User: How can a helical minibinder grip a patch of a bacterial Holliday junction resolvase where greasy strand residues lie among polar loops and charged helix side chains?

Target: MNAKRKGTRNEHRSRRLLETAGYCVTRAAGSLGAWDLIGVSATDFVLVQCKSNRAPAPAERETLAAFPCPANCKRLVHVWHDRQRWPEVREL

Starting binder: EEAEKIAKEFFSILKELAKEVAKRFKKKLKKAKSSEELKEVAKEYAKIPKNLAKVTKDLYKLFKELFKKEGGSAEEFDKLYKEQ

Structure prediction before any mutation:
């Protein structure tokens, strides 16, 4: 599976997990930087970056963590590894 | 030009989130089989749009600052928002 198809598949997998957890989810626009998904629930709001195989490098993680987050917002990274059914979830 | 793109992205996110909220509630209404289940759907329907309104205010501020950073004016952004 090429990197583009893997990234798209993992984004869909993350979307489904968030929907099951009670979020209404859409794709983030390019103006939101490196975020792939945005979700809103009854209680909170999430920005999610979907990664394949590797967590964000320290510089990338720092950039994500510094992103101005609206009130009641969680910044999440979903790291999808090959042959795993669930992602590694990191809150920044 | 970049400022215009930023405004369009903001409105698109709001539109898509509103669509997703409506879709979730339509789906839940179809699955509800009792008056008790309908009451629970109504409670969720009240909470999610209320939270979306709070998020919208925060996203408005964020995208307005991005719009200004790219050469737009605050007044121009406010006008575009009111026209939506």
């Amino acid at each position: 599976m090429n990197a583009k198809r893997k990234g798209t598949r993992n984004e869909h997998r993350s979307r489904r997990l968030l929907e099951t957890a009670g979020y209404c989810v859409t794709r983030a626009a390019g103006s939101l930087g490196a975020w792939d998904l945005i979700g809103v629930s009854a209680t909170d709001f999430v920005l999610v970056q979907c990664k394949s195989n590797r967590a964000p490098a320290p510089a990338e993680r720092e950039t994500l963590a510094a992103f101005p987050c609206p009130a009641n917002c969680k910044r999440l990274v979903h790291v999808w590894h090959d042959r795993q059914r669930w992602p590694e979830v990191r809150e920044l | 030009e970049e400022a215009e793109k930023i405004a369009k992205e903001f409105f698109s996110i709001l539109k898509e989130l509103a669509k997703e909220v409506a879709k979730r509630f339509k789906k839940k209404l179809k699955k509800a089989k009792s008056s008790e289940e309908l009451k629970e759907v109504a409670k969720e329907y009240a909470k999610i749009p209320k939270n979306l309104a709070k998020v919208t205010k925060d996203l408005y501020k964020l995208f307005k600052e991005l719009f200004k950073k790219e050469g737009g004016s605050a007044e121009e952004f406010d006008k575009l928002y009111k026209e939506q």

Reply: It has to cover nonpolar surface while leaving polar groups with partners or access to water. The structures here are computed models, so every effect on binding is a prediction rather than a measurement. Each trial is compared with the parent, the best design up to that point.

User: The first trial is Val21 to Gln, in the binder's first helix. The valine rests against target Cys24.

Reply: The modelled interface deteriorates sharply, and the binder has no reliable placement. A polar amide is probably a poor substitute for a small hydrocarbon beside that cysteine.

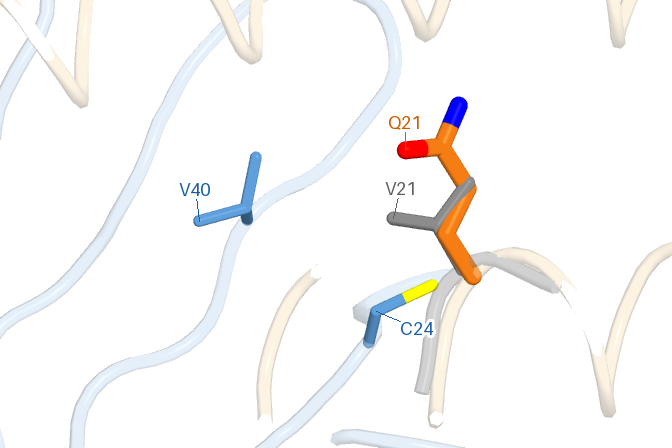
Val21 to Gln near target Cys24 and Val40, with the old side chain gray, the new one orange and target residues blue. Here and below, any dashes link polar atoms that lie close in one sampled model; the description keeps to bonds found in a majority of the models.

User: What about Ile13 to Phe, Leu17 to Ile, Glu20 to Trp and Asp58 to Phe together? On the target, Ile13 grazes Ala29, Leu32 and Ile38, Leu17 meets Thr26, Glu20 pairs with Arg15, and Asp58 touches Pro70.

Reply: Predicted binding is greatly reduced. Phe13 reaches target Thr26 through Ile38, Trp20 lies along Glu19, Cys24 and Val25, and Phe58 meets Phe45 and the loop from Phe67 to Pro70. However, Ile17 loses its hold and the salt bridge disappears. Those losses may outweigh the aromatic contacts, though no substitution is isolated.

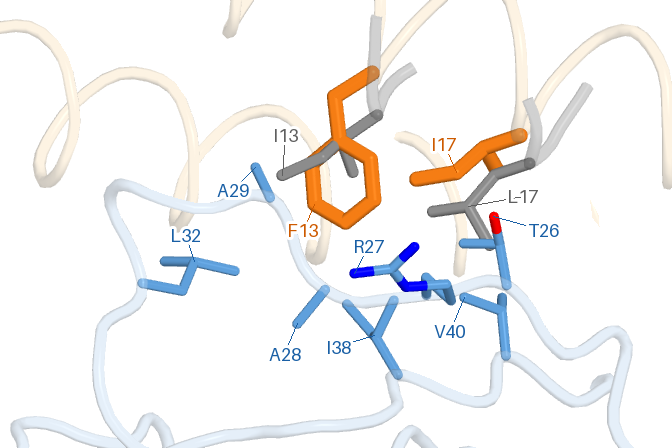
Ile13 to Phe and Leu17 to Ile, with target residues including Thr26, Ala28, Leu32 and Ile38.

User: And Glu20 to Leu alone? Besides its salt bridge to target Arg15, the glutamate touches Cys24 and sits near the like-charged Glu19.

Reply: This is predicted to weaken binding considerably. Leu20 touches target Thr26 but cannot pair with Arg15. The salt bridge seems to be worth more than relief from the nearby negative charge.

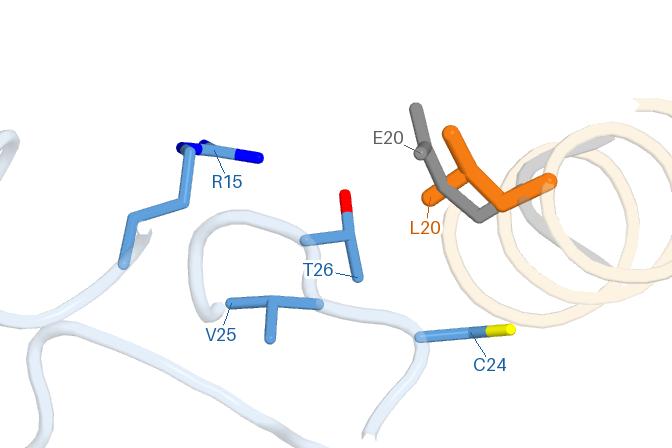
Glu20 to Leu, with target Arg15, Cys24, Val25 and Thr26.

User: What happens with Leu17 to Lys, where the leucine contacts target Thr26?

Reply: The modelled interface deteriorates badly, leaving no dependable bound arrangement. Lysine probably brings a charge against the target's strands, where it would shed water without finding a partner.

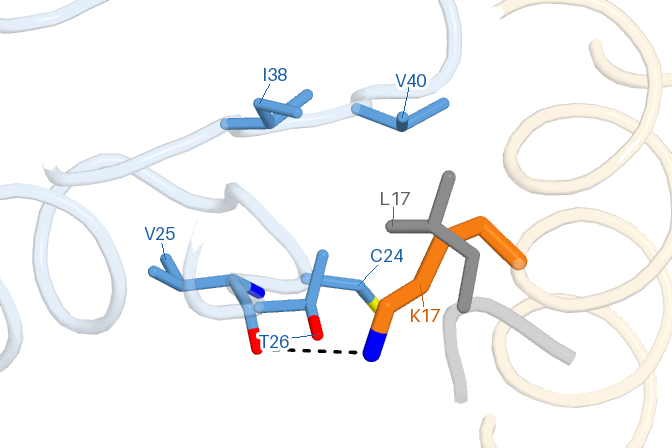
Leu17 to Lys, with target Cys24, Val25, Thr26, Ile38 and Val40.

User: Val21 to Leu enlarges the binder's hydrocarbon next to target Cys24. How does it fare?

Reply: Predicted binding is reduced. Leu21 still touches Cys24, and binder Ile13 gains contact with target Ile38. Being nonpolar is apparently not enough here, and the site may favor valine's small size.

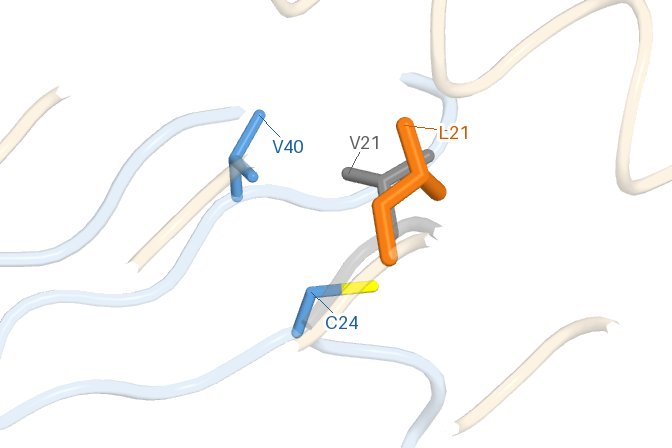
Val21 to Leu beside target Cys24 and Val40.

User: In the second helix, binder Val55 sits against target Val40 and Phe45. What does Val55 to Glu do?

Reply: It is predicted to weaken binding severely, and the model cannot place the binder with confidence. A carboxylate facing those nonpolar side chains would likely pay heavily for losing its water.

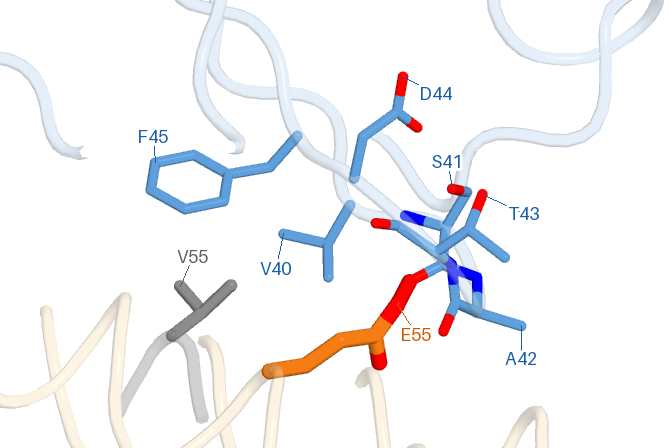
Val55 to Glu, with the target stretch from Val40 to Phe45.

User: Next is Glu1 to Gln, at the binder's tip, which has no lasting contact with the target.

Reply: Predicted binding is improved, and this design becomes the parent. Gln1 makes no lasting contact either. A negative charge is removed, but the contacts do not explain the gain.

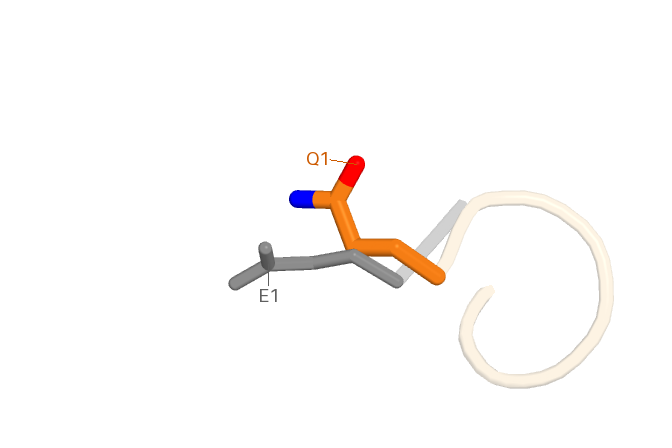
Glu1 to Gln, with no target residue close enough to draw.

User: Now Leu17 to Lys, Glu20 to Tyr, Val21 to Met and Phe63 to Lys. The original residues contact target Thr26, Arg15, Cys24 and Leu32, respectively.

Reply: The modelled interface deteriorates steeply, with no trustworthy placement. Lys17 was already very damaging alone and could account for this, so little can be inferred about the other substitutions.

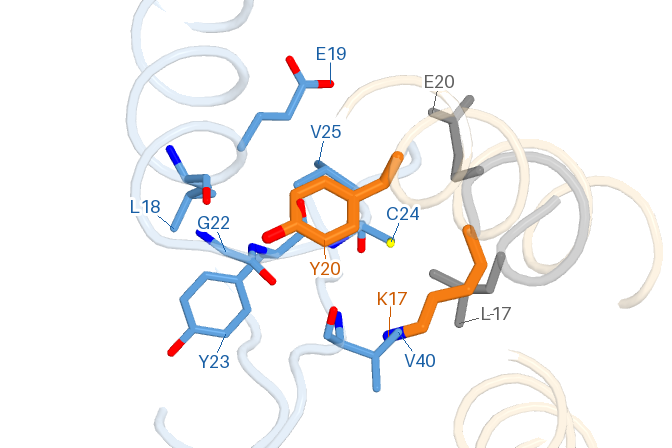
Leu17 to Lys and Glu20 to Tyr, laid onto the parent's pose, with target residues including Glu19, Cys24, Val25 and Val40.

User: Consider Glu9 to Asp, Val21 to Ile, Arg24 to Ser and Ile48 to Val. Binder Glu9 hydrogen-bonds to target Ser31, and Arg24 to the Glu19 backbone. Val21, Arg24 and Ile48 all touch target Cys24, and Ile48 also meets Ala42.

Reply: Together they are predicted to weaken binding. Asp9 keeps the Ser31 bonds, Ile21 stays on Cys24, and Val48 meets Ser41 and Ala42. Ser24 loses the backbone bond and only brushes the cysteine. Poorer coverage of Cys24 may matter, but the effects cannot be separated.

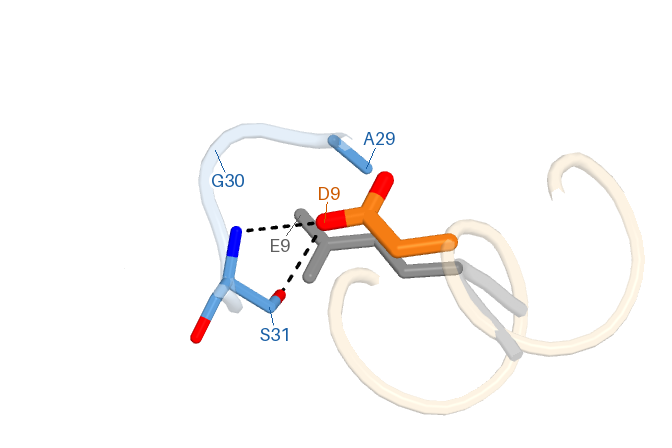
Glu9 to Asp, with target Ala29, Gly30 and Ser31.

User: What of Arg24 to Tyr alone? That binder arginine bonds to the target's Glu19 backbone and lies over Gly22 and Cys24.

Reply: Predicted binding is reduced. Tyr24 preserves the Gly22 and Cys24 contacts but, like serine, lacks the hydrogen bond. Arginine's long, flexible reach to that backbone is probably what is missed.

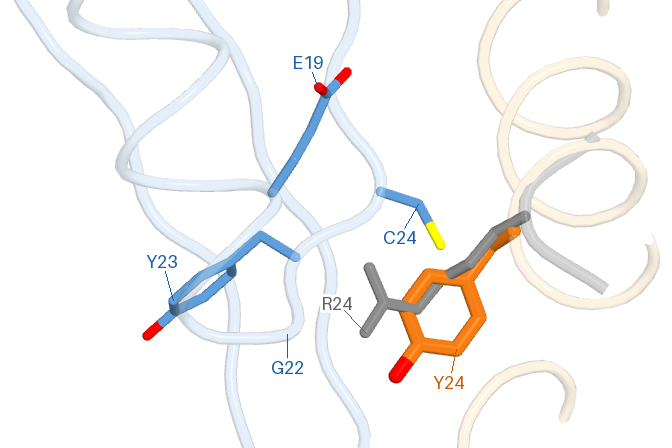
Arg24 to Tyr, with target Glu19, Gly22, Tyr23 and Cys24.

User: How about Glu20 to Met, replacing the partner of target Arg15 with a flexible, neutral chain?

Reply: The modelled interface deteriorates substantially. Met20 only skims target Arg15, Cys24 and Val25, and binder Leu59 loses contact with target Ile38. As with leucine, the missing salt bridge is the likely cause.

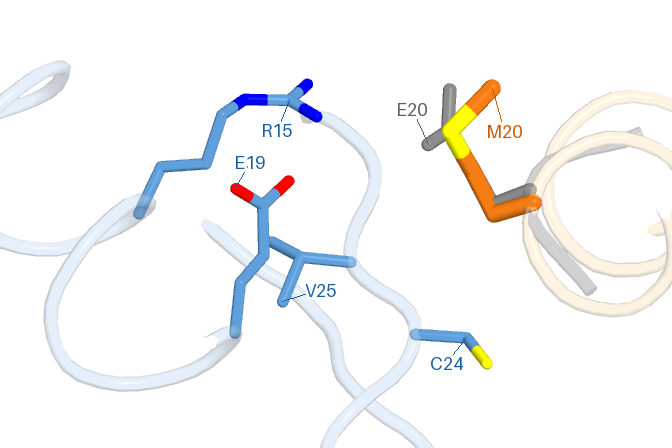
Glu20 to Met, with target Arg15, Glu19, Cys24 and Val25.

User: Binder Leu59, in the second helix, contacts target Ile38 and Phe45. What follows from Leu59 to Ile?

Reply: The modelled interface improves, and Ile59 joins Gln1 in the parent. It keeps target Phe45 and trades Ile38 for Pro70. In the first helix, Phe10, Ile13 and Leu14 gain target Leu32, Ala28 and Phe45, respectively, while some contacts with Ala29 and Thr26 fade. The different branching may let both helices settle better onto the nonpolar patch.

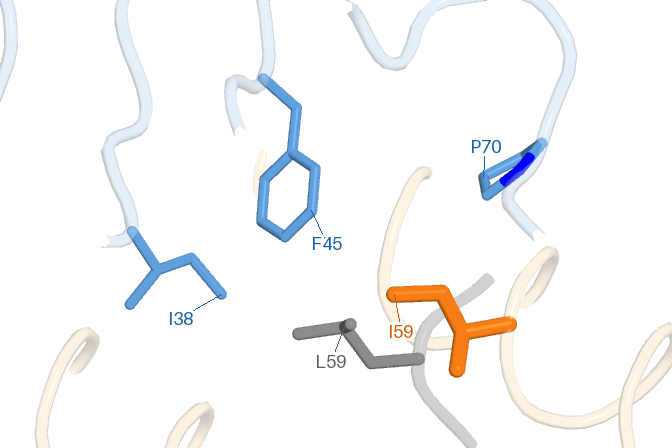
Leu59 to Ile, with target Ile38, Phe45 and Pro70.

User: In this parent, Leu17 spans target Cys24, Val25, Thr26, Gly39 and Val40. What does Leu17 to Ala give?

Reply: Predicted binding is much reduced. Ala17 hardly reaches Thr26, and binder Ile59 loses target Phe45. Alanine probably leaves a hollow. Taken with the lysine and isoleucine variants, this suggests that leucine's reach and nonpolar character both count.

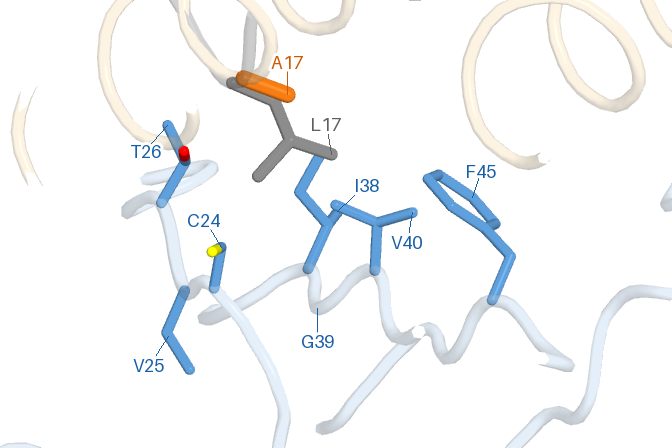
Leu17 to Ala, with target residues including Cys24, Thr26, Ile38 and Val40.

User: Then Asn51 to Ile? This second-helix asparagine hydrogen-bonds to target Asn72 and the backbones of Ser41 and Asp44, and touches Ala42 and Thr43.

Reply: It is predicted to weaken binding. Ile51 makes only a glancing contact with Ala42, the binder moves, and its Phe10 and Ile13 lose target Leu32. A hydrocarbon cannot supply the amide's hydrogen bonds, which likely help position the binder.

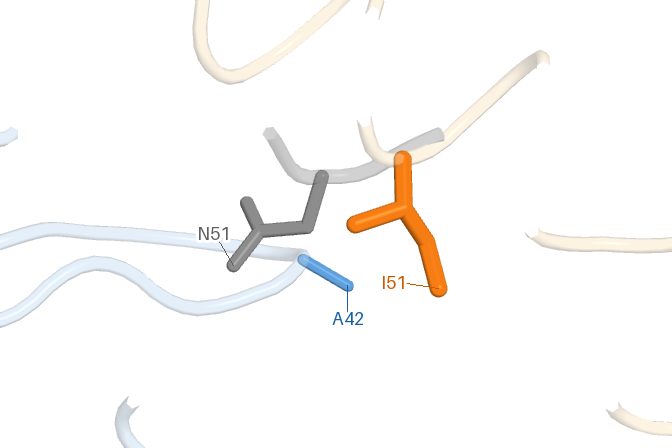
Asn51 to Ile near target Ala42, with the old binder laid onto the new pose.

User: Take Lys31 to Glu, Ile48 to Val, Pro49 to Ser and Phe63 to Tyr. Binder Lys31 and Pro49 stay clear of the target, Ile48 touches its Cys24, Ser41 and Ala42, and Phe63 now meets its Pro68.

Reply: Predicted binding is improved, and all four pass into the parent. Val48 lies against target Val40, Ser41 and Ala42, while binder Phe25 picks up Cys24. Tyr63 keeps the Pro68 contact and adds a hydrogen bond to its backbone. Glu31 and Ser49 remain off the interface, though removing a proline could steady the second helix. Any of these may contribute, since none is tested alone.

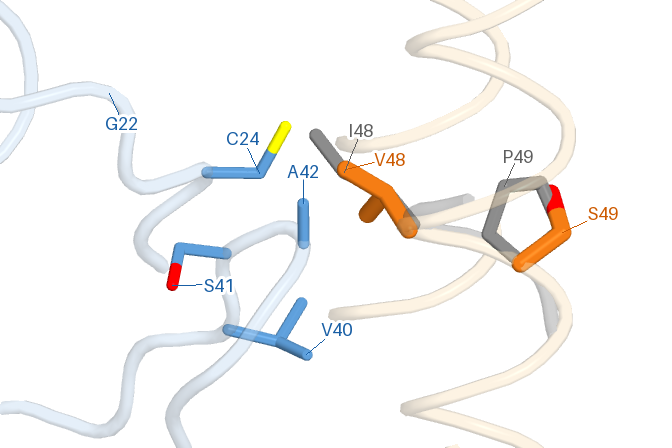
Ile48 to Val and Pro49 to Ser, with target Gly22, Cys24, Val40, Ser41 and Ala42.

User: What about Val48 to Met, at that contact with target Val40, Ser41 and Ala42?

Reply: The modelled interface deteriorates greatly. Met48 keeps Val40 and Ser41 but loses Ala42, and the binder is displaced, with its Phe10 leaving target Leu32 and Ile38. Isoleucine and valine can both be accommodated here, so a compact, branched shape probably fits better than a long chain.

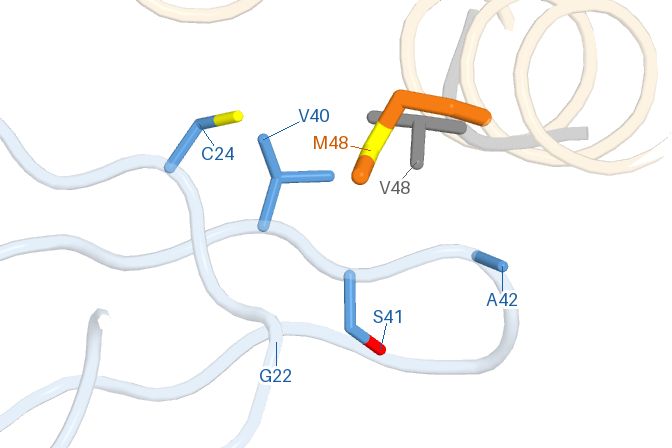
Val48 to Met, with target Gly22, Cys24, Val40, Ser41 and Ala42.

User: Val21 to Ile, on its own, adds one carbon beside target Cys24. What is the result?

Reply: Predicted binding is sharply reduced. Ile21 still touches Cys24, but binder Phe10 loses target Ile38, and Ile13 loses Ala28 and Ser31. The extra bulk may nudge the first helix out of position, consistent with every larger residue tried here faring worse.

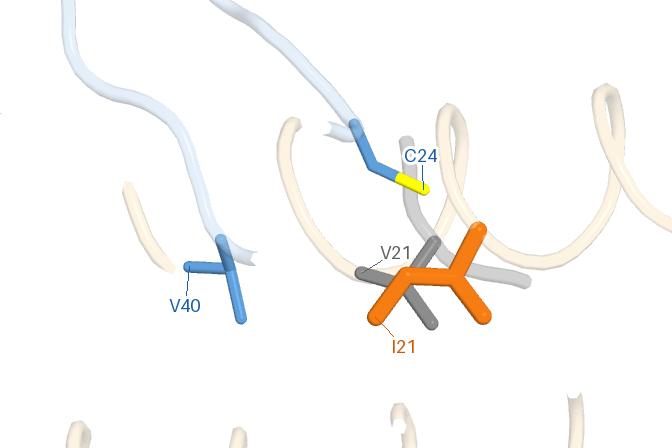
Val21 to Ile beside target Cys24 and Val40.

User: And Glu9 to Asp by itself? In this parent, the glutamate simply rests against target Ser31.

Reply: Predicted binding is essentially unchanged, so the parent keeps Glu9. Asp9 touches target Gly30 and hydrogen-bonds to the side chain and backbone of Ser31, while binder Phe10 loses target Ile38. The gains and losses may cancel, or bonds at this edge may add little over bonds to water.

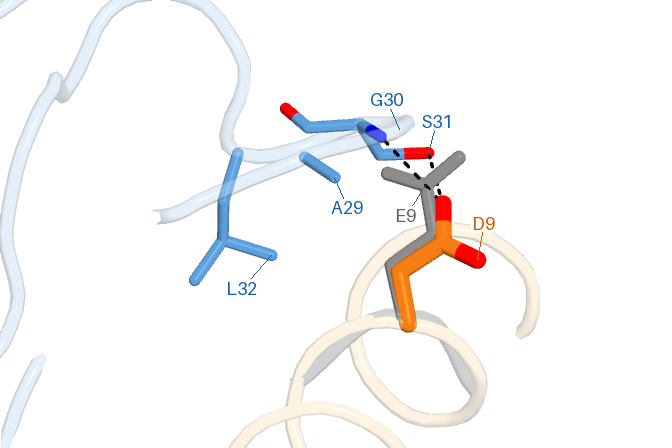
Glu9 to Asp, with target Ala29, Gly30, Ser31 and Leu32.

User: What about Leu38 to Ala, at a second-helix binder position that does not engage the target?

Reply: The modelled interface holds about steady, and the parent is retained. Ala38 also stays away from the target, which probably explains the small effect, although binder Leu52 gains contact with target Val40.

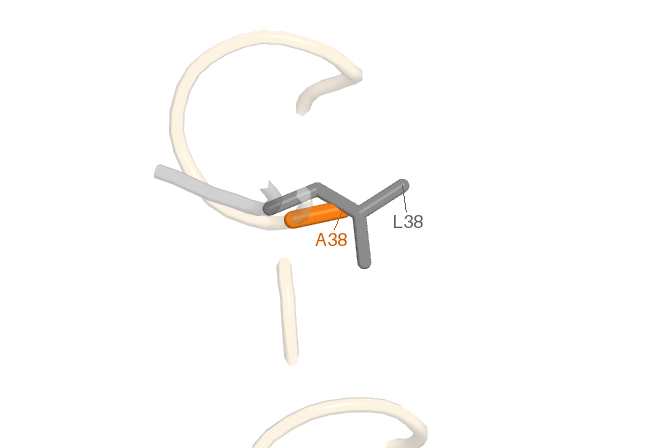
Leu38 to Ala, with no target residue near enough to draw.

User: Which design comes out best overall?

Reply: The one carrying Glu1 to Gln, Lys31 to Glu, Ile48 to Val, Pro49 to Ser, Leu59 to Ile and Phe63 to Tyr. Its predicted binding is greatly improved over the start, and its interface is modelled with confidence.

Final binder: QEAEKIAKEFFSILKELAKEVAKRFKKKLKEAKSSEELKEVAKEYAKVSKNLAKVTKDIYKLYKELFKKEGGSAEEFDKLYKEQ

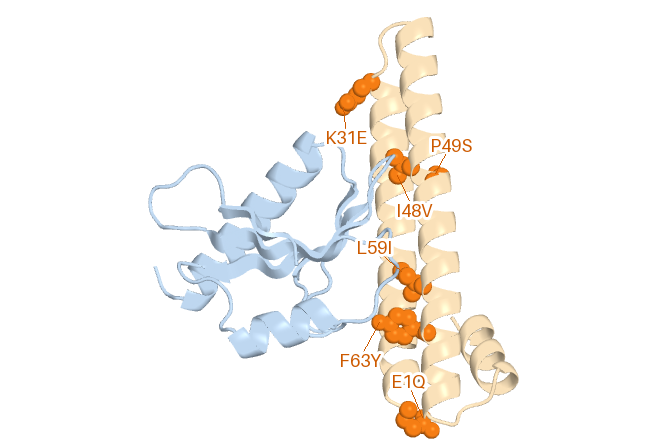
The whole final complex, with the target pale blue, the binder pale orange and side chains that differ from the start as orange spheres.

User: So what does this target want from a binder?

Reply: The predictions favor a closely fitted nonpolar center. That means binder Leu17 across the target's strands, a small Val21 at Cys24, a compact branched residue at position 48 beside Val40 to Ala42, and Val55 and Ile59 against Phe45. Binder Phe10 and Ile13 cover target Leu32 and Ile38 in the final model, though neither is tested alone.

Around that center, they favor specific polar partners: binder Glu20 for target Arg15, Asn51 for the Ser41 and Asp44 backbone, and a long Arg24 reaching Glu19. Tyr63 bonding to the target's Pro68 backbone may also help, while position 9 accepts either acid.

They argue against a charge at binder positions 17 or 55, shrinking Leu17, enlarging Val21, a long chain at 48, and trading the salt bridge or backbone hydrogen bonds for more hydrocarbon.